User: How can a binder grip a site whose strands are crowded with aspartates and glutamates, charged groups that are costly to strip of water? The target is a beta-lactamase-inhibitor-like PepSY-like domain-containing protein from Christiangramia.

Target sequence: MRKIFFLSMFAAFFMTACAQDDKANSEIPSVVLNAFESRFDNPTNTDWEMNGQDYEVEFDLKNVEHTALLNESGELFKYKKDIMETDLPEAVRTALQNEFSDKKFDDFDLLVSGDMEYYQIEIDGTLRDKEVVFTASGEMTTEIPVWD

Starting 64-residue minibinder: GYERILRIARAFPPRDRARYRFFRRKRRRRLTRAGQVVSDADEAQILRDFLPLLPLIHRAERRQ

Predicted structure:
């Protein structure tokens, strides 16, 4: 009789713990998660974080690093992805050479916000980098903030 | 595994979390640009390499 009672309590505790673990380990609303997985095909290595009331996720697509920002309704505001220097528009490469001629460039990102594309470049990378943002036409801009 | 690494990193104060994410991005990109998949062992090593840098970063910031 006593063994049967302990087994029943253990089973109930296990079911409760599983439900709490899912809720505690995944604080991402279903609408946000569904929007993310619908927009990005087969994301891996996901790492979710709150950014104010918004949800920021770092992830990989085919071994390329991405970051996305969604609100609590599942609307995607913006995303960025790692790119190579050779992926920069020629106008952006020319602008870098003209405006930062004696600098080293590290890390390049394509930033997509709404219907607009921007290019973020890290300059003189150390522990604290300076990032600049260009339009596709090679104009330095503050229309979108640096995303780091 | 990966979830344990994330749990440790999330315990950092916000400024140190941001520094970790920057450091991690640099290290991960070195691997991915070489065509390598970032493993849980790689992520663990990145975290272990970051931890000793925090006292140095804090010391440098105090000199500012």

Expert: It has to replace that water with suitable partners. The starting design faces these acids mainly with its arginine-rich second helix. All structures here are model-generated, and the binding effects are predicted from them, not measured. Each variant is made from the best design so far, the reference, and replaces it only by improving on it.

User: Good or bad for binding: F22Y?

Expert: Good, by prediction. In helix 2, F22 rests against target E122, and tyrosine adds a hydroxyl that hydrogen-bonds to it. A more polar side chain may suit this acidic neighbor, though the binder also shifts and gains packing elsewhere. F22Y enters the reference.

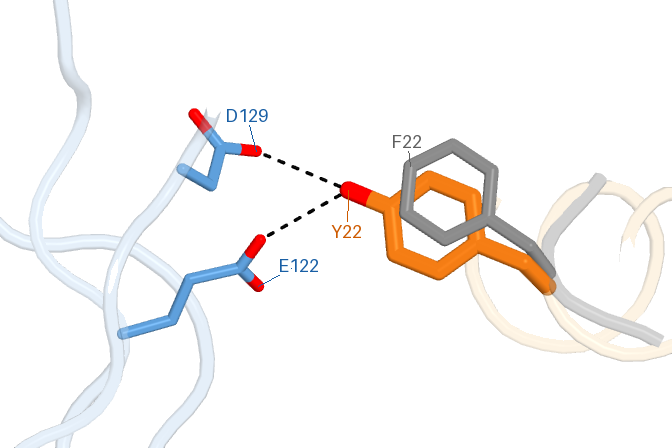
F22Y near target E122 and D129, with the old side chain gray, the new one orange and target residues blue. Dashes in these pictures mark polar contacts in a single prediction; the text goes by what most predictions agree on, which may be fewer bonds.

User: If we make R10V, do we lose affinity?

Expert: Yes, predicted affinity falls. From helix 1, R10 touches target D21 and forms a salt bridge with target D47. Valine, short and uncharged, holds neither, which probably contributes. The binder also moves, parting its R28 from target E65.

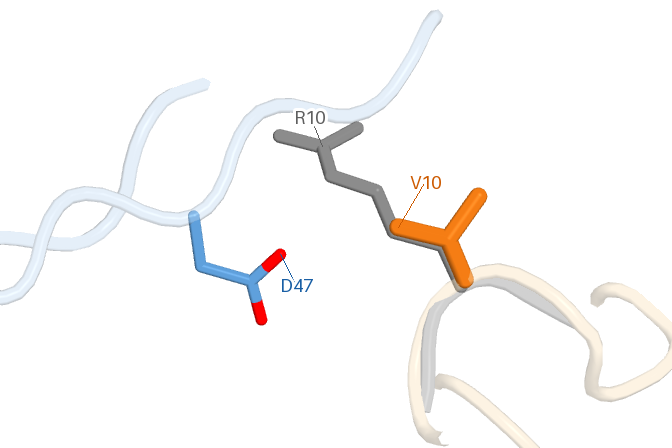
R10V beside target D47.

User: Relative to the reference, is Y2N a tighter or a looser binder?

Expert: Looser, as modelled. Y2, in helix 1, lies against target N45 and hydrogen-bonds to its backbone. Asparagine still makes a hydrogen bond with N45 but gives up the packing, suggesting that the ring matters.

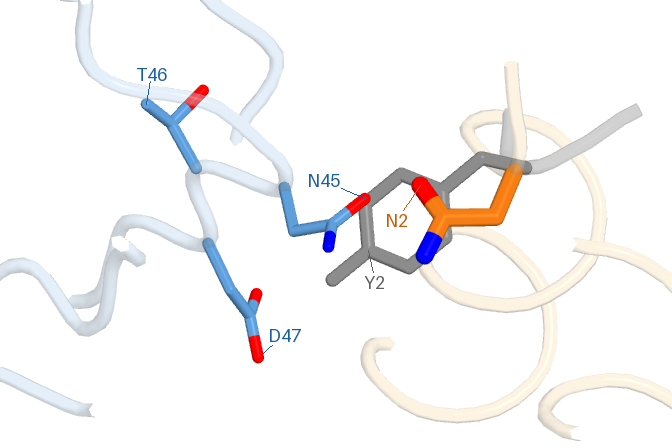
Y2N with target N45, T46 and D47.

User: What's the binding verdict on Y2F?

Expert: Indifferent: no real change is predicted. Phenylalanine loses the backbone hydrogen bond but stays against target N45. Together with Y2N, this implies that the ring contributes more than the hydroxyl. The reference keeps Y2.

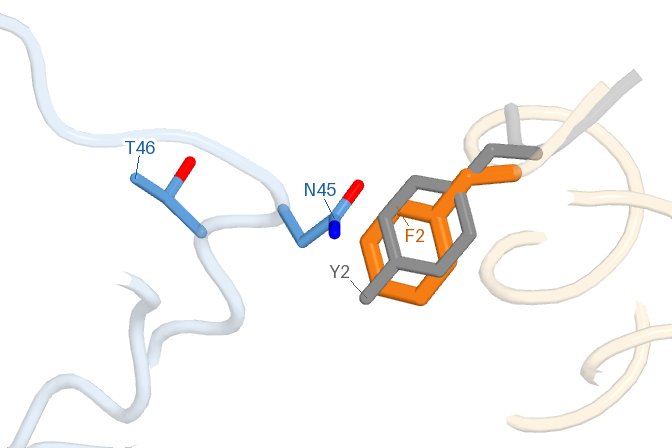
Y2F with target N45 and T46.

User: Is R28E good or bad for binding?

Expert: Very bad, by prediction. R28, in helix 2, pairs with target D60 and E65. The variant cannot be placed reliably, so its contacts are unknown, but repulsion between the new glutamate and those acids is a likely cause.

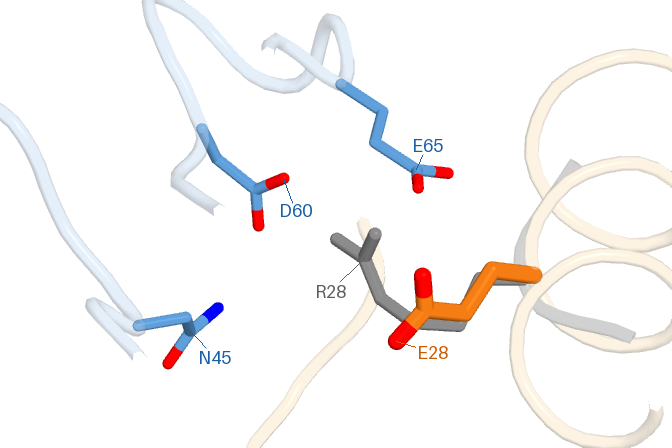
R28E laid onto the reference pose, near target N45, D60 and E65.

User: Does R33Y cost us affinity?

Expert: Yes, computed affinity drops sharply. Late in helix 2, R33 forms salt bridges with target D82 and D107 and leans on target M84. Tyrosine lacks the charge for those bridges, which may be why no convincing bound arrangement emerges.

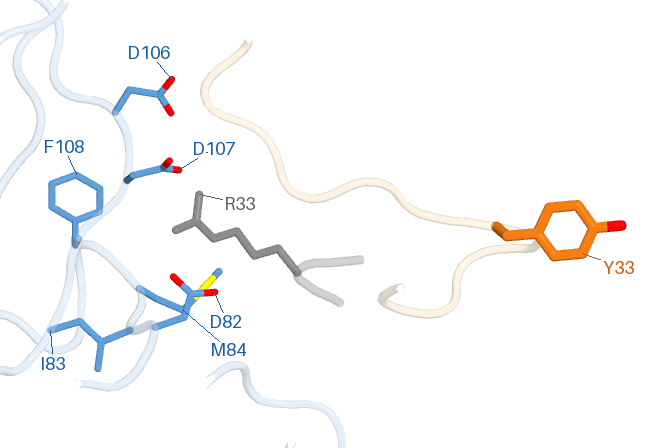
R33Y laid onto the reference pose, near target D82, M84 and D107.

User: Does the F12Y variant bind more tightly or more loosely?

Expert: More loosely, in the prediction. This loop phenylalanine only grazes target F13, and tyrosine finds no lasting partner. The binder shifts, its R25 gaining contact with target E65 while its R28 loses it, but the local contacts don't explain the decline.

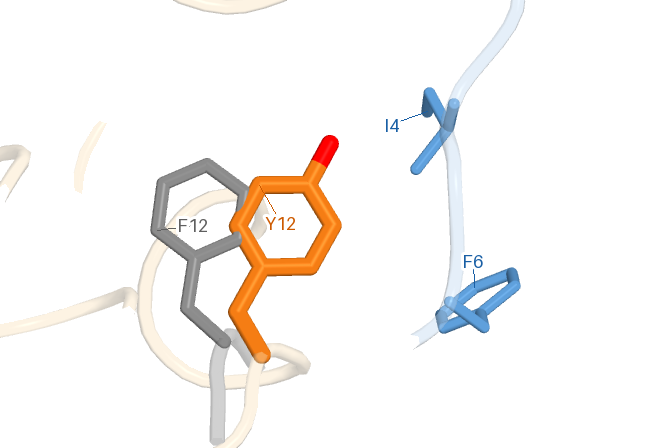
F12Y with target I4 and F6.

User: What's the verdict on R29H?

Expert: Strongly unfavorable: much weaker predicted binding. R29 reaches from helix 2 into a cluster of target acids, E65, D82, D107 and D109. Histidine is shorter and mostly neutral, so it probably cannot replace those salt bridges. The variant's placement is uncertain.

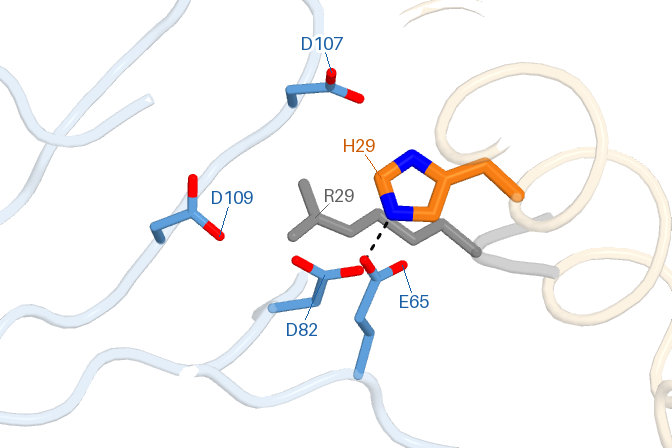
R29H among target E65, D82, D107 and D109.

User: Good or bad for binding: E43D?

Expert: Neither, as computed. At this helix 3 position, neither acid steadily touches the target, and the charge is unchanged. The binder resettles, trading helix 1 contacts for helix 2 contacts, and the mutation is not kept.

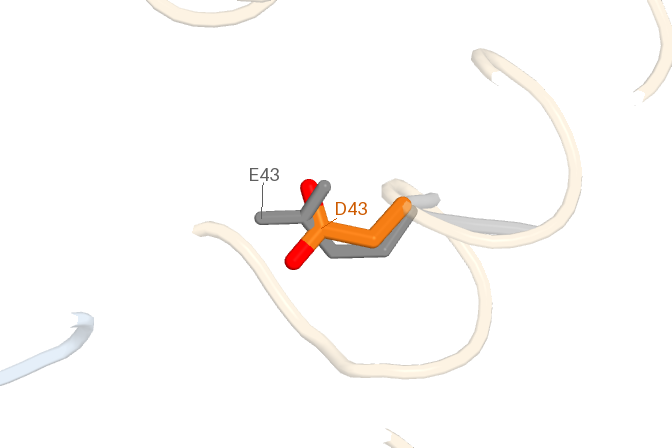
E43D, with no target residue close enough to draw.

User: If we make T32Q, do we lose affinity?

Expert: No, we are predicted to gain it. T32, in helix 2, only brushes target N63 and D82. Glutamine hydrogen-bonds to target D60 and N63 and packs against the latter. Its longer reach and amide plausibly explain the gain, although the pose also shifts. T32Q joins F22Y in the reference.

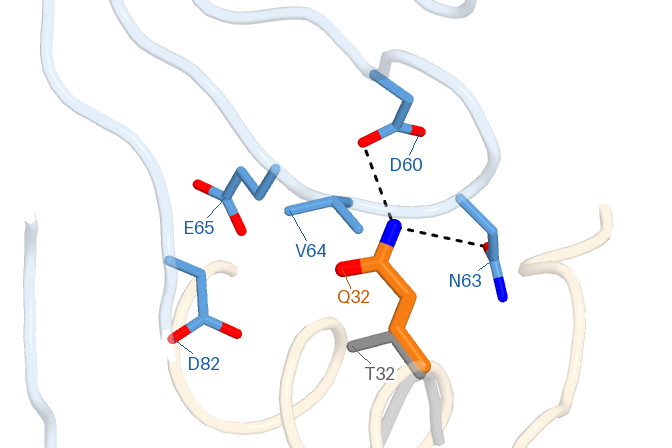
T32Q with target D60, N63 and D82.

User: On this reference, is R33Y tighter or looser?

Expert: Looser, by prediction. Tyrosine preserves the packing against target M84 but forfeits the salt bridges to target D82 and D107, and binder R29 loses its bridge to target E65. Packing alone appears insufficient here, so R33 stays.

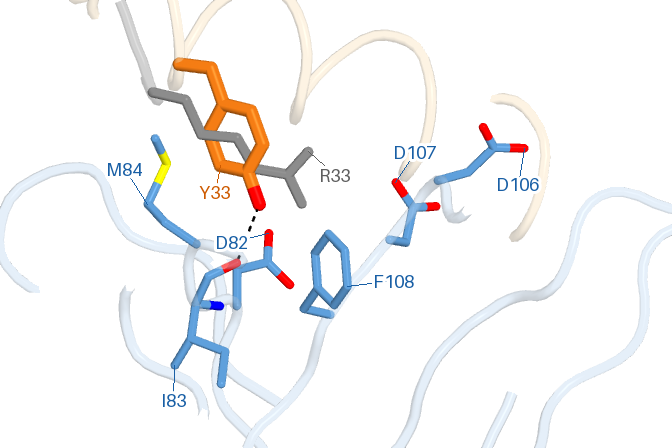
R33Y beside target D82, M84 and D107.

User: What's the binding verdict on E43N?

Expert: Favorable: stronger predicted binding. Glutamate has no steady partner, and asparagine merely skims target N45. Since E43D changes little, the benefit may come from removing negative charge near an acidic target. The pose also changes: binder R24 gains a bridge to target D47, binder R28 exchanges its bridge to target E65 for packing against N45, and binder Y2 loses its hydrogen bonds. E43N is carried forward.

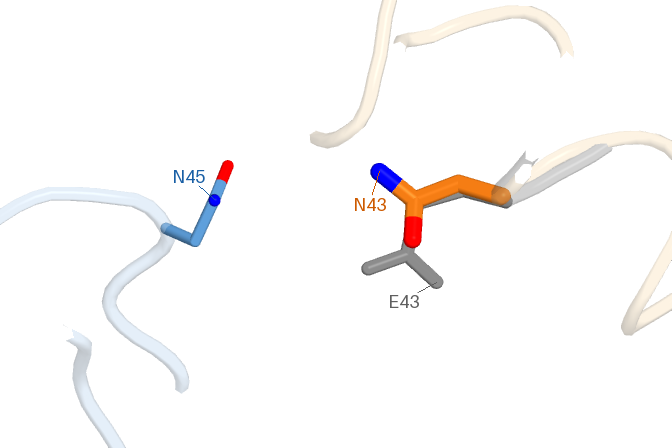
E43N near target N45.

User: Is R17Q good or bad for binding?

Expert: Neither, in the model. Glutamine gives up the salt bridge from this helix 2 position to target E49. Binder R21 also pairs with E49, and binder R10 gains a hydrogen bond to the target's W48 backbone, either of which might cushion the loss. R17 remains.

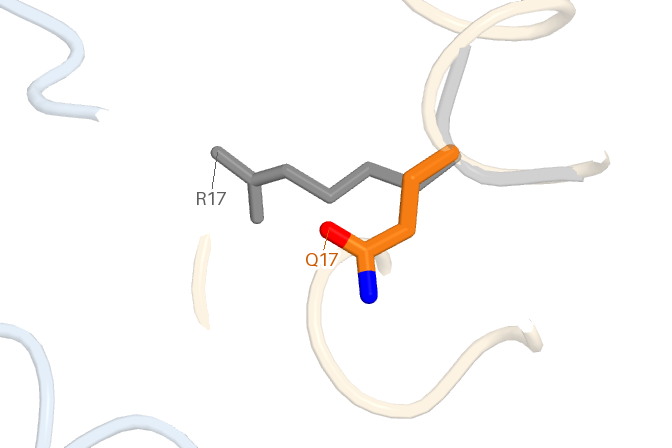
R17Q, with no target residue near enough to show.

User: Do we lose affinity with R7L?

Expert: No, predicted affinity is kept. R7, in helix 1, scarcely reaches target A17 and D21, and leucine makes no stable contact, so there seems little to lose. The reference stands.

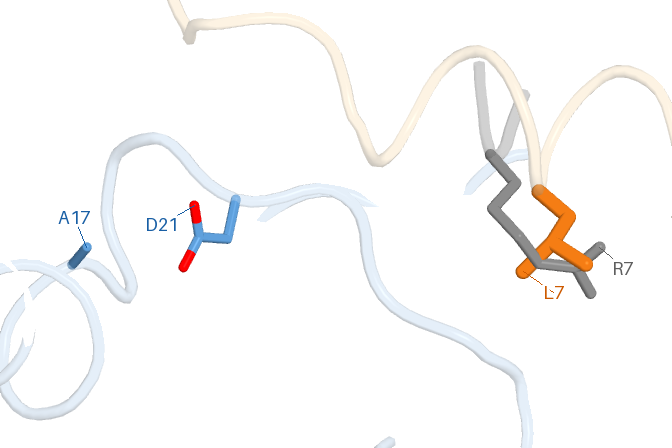
R7L with target A17 and D21.

User: Is R25K tighter or looser than the reference?

Expert: Neither; modelled affinity is about equal. In helix 2, both side chains lie against target E65, pair with target D148 and sit near the like charge of target K80. Either cation apparently serves, and R25 stays.

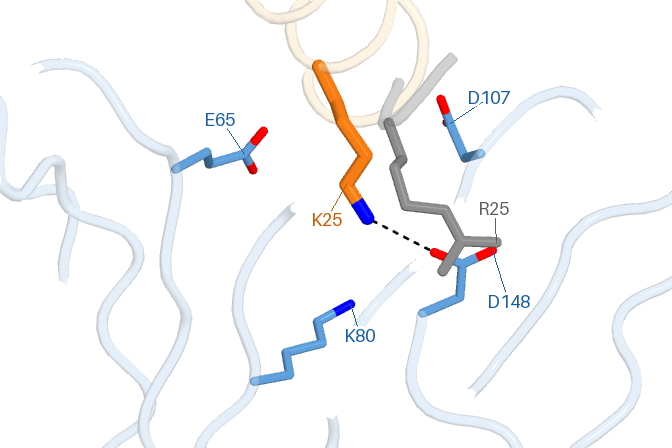
R25K among target E65, K80, D107 and D148.

User: What's the verdict on G35L?

Expert: Unfavorable: far weaker binding is expected. G35 sits in the loop after helix 2, just touching target N63, and the leucine variant has no dependable pose. That slight contact doesn't explain the loss; the loop may need glycine's small size or backbone freedom.

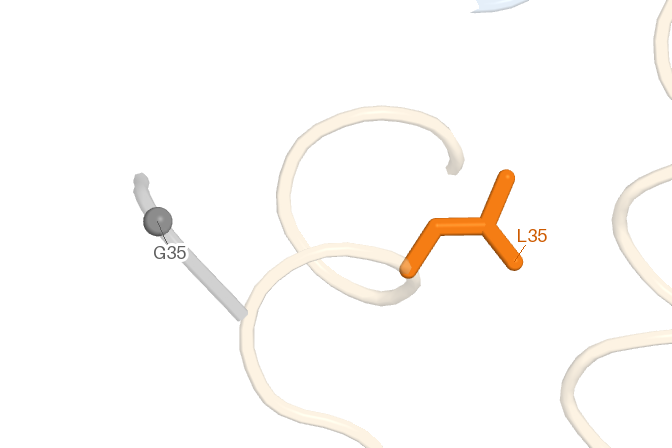
G35L laid onto the reference pose, with no target residue close enough to draw.

User: Good or bad for binding: Y22S?

Expert: Neither, by prediction. Serine loses tyrosine's hydrogen bond and packing with target E122, and binder R29 loses its bridge to target D107. The hydrogen bond therefore looks dispensable in this background, and the F22Y gain may owe more to polarity or pose. Y22 is retained.

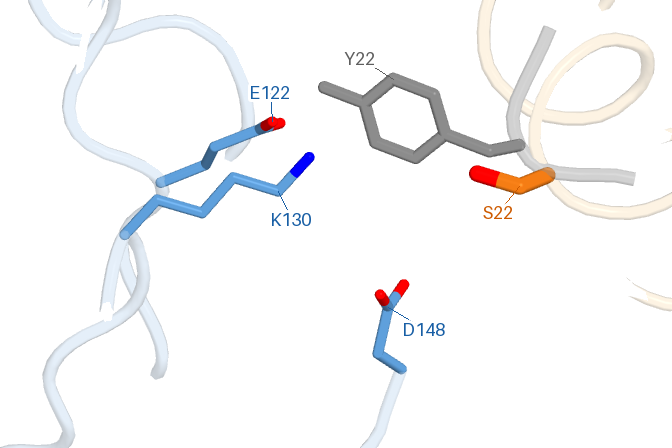
Y22S with target E122, K130 and D148.

User: If we make Q32I, does affinity fall?

Expert: Yes, computed affinity falls. Isoleucine still rests against target N63 but cannot hydrogen-bond to target D60, and binder R28 slips off target N45. With threonine also trailing glutamine, this position seems to want both reach and polarity.

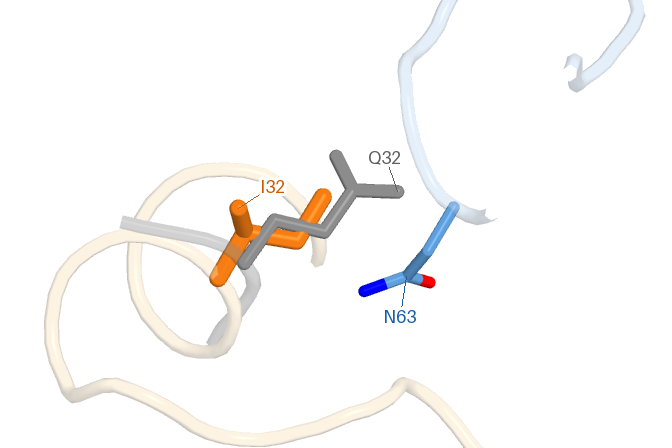
Q32I beside target N63.

User: Which design comes out best overall?

Expert: F22Y/T32Q/E43N, which has a confidently modelled interface and is predicted to bind far better than the start.

Its sequence: GYERILRIARAFPPRDRARYRYFRRKRRRRLQRAGQVVSDADNAQILRDFLPLLPLIHRAERRQ

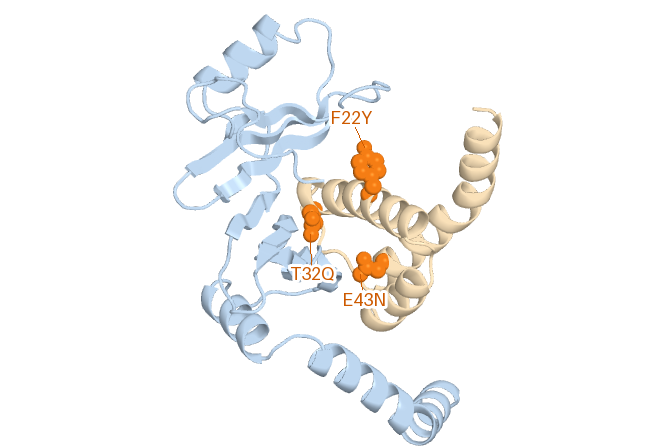
The final complex, with the target pale blue, the binder pale orange and the F22Y/T32Q/E43N side chains as orange spheres.

User: What does this target want from a binder?

Expert: The predictions favor a helix that lays long, positive side chains across the acidic strands. The clearest cases are binder R28 at target D60, binder R29 at target E65, D82, D107 and D109, and binder R33 at target D82 and D107. Binder R21, R24 and K26 add salt bridges, though no variant tests them.

Elsewhere on the binder, the predictions favor an aromatic ring at 2, arginine over valine at 10, a long hydrogen-bonding amide at 32, tyrosine or serine at 22, and neutral asparagine over an acid at 43. Positions 7, 17 and 25 tolerate the mutations tried. The changes to avoid are removing or reversing the charges at 28, 29 and 33, and the loop mutations F12Y and G35L, which weaken predicted binding even though those positions hardly touch the target.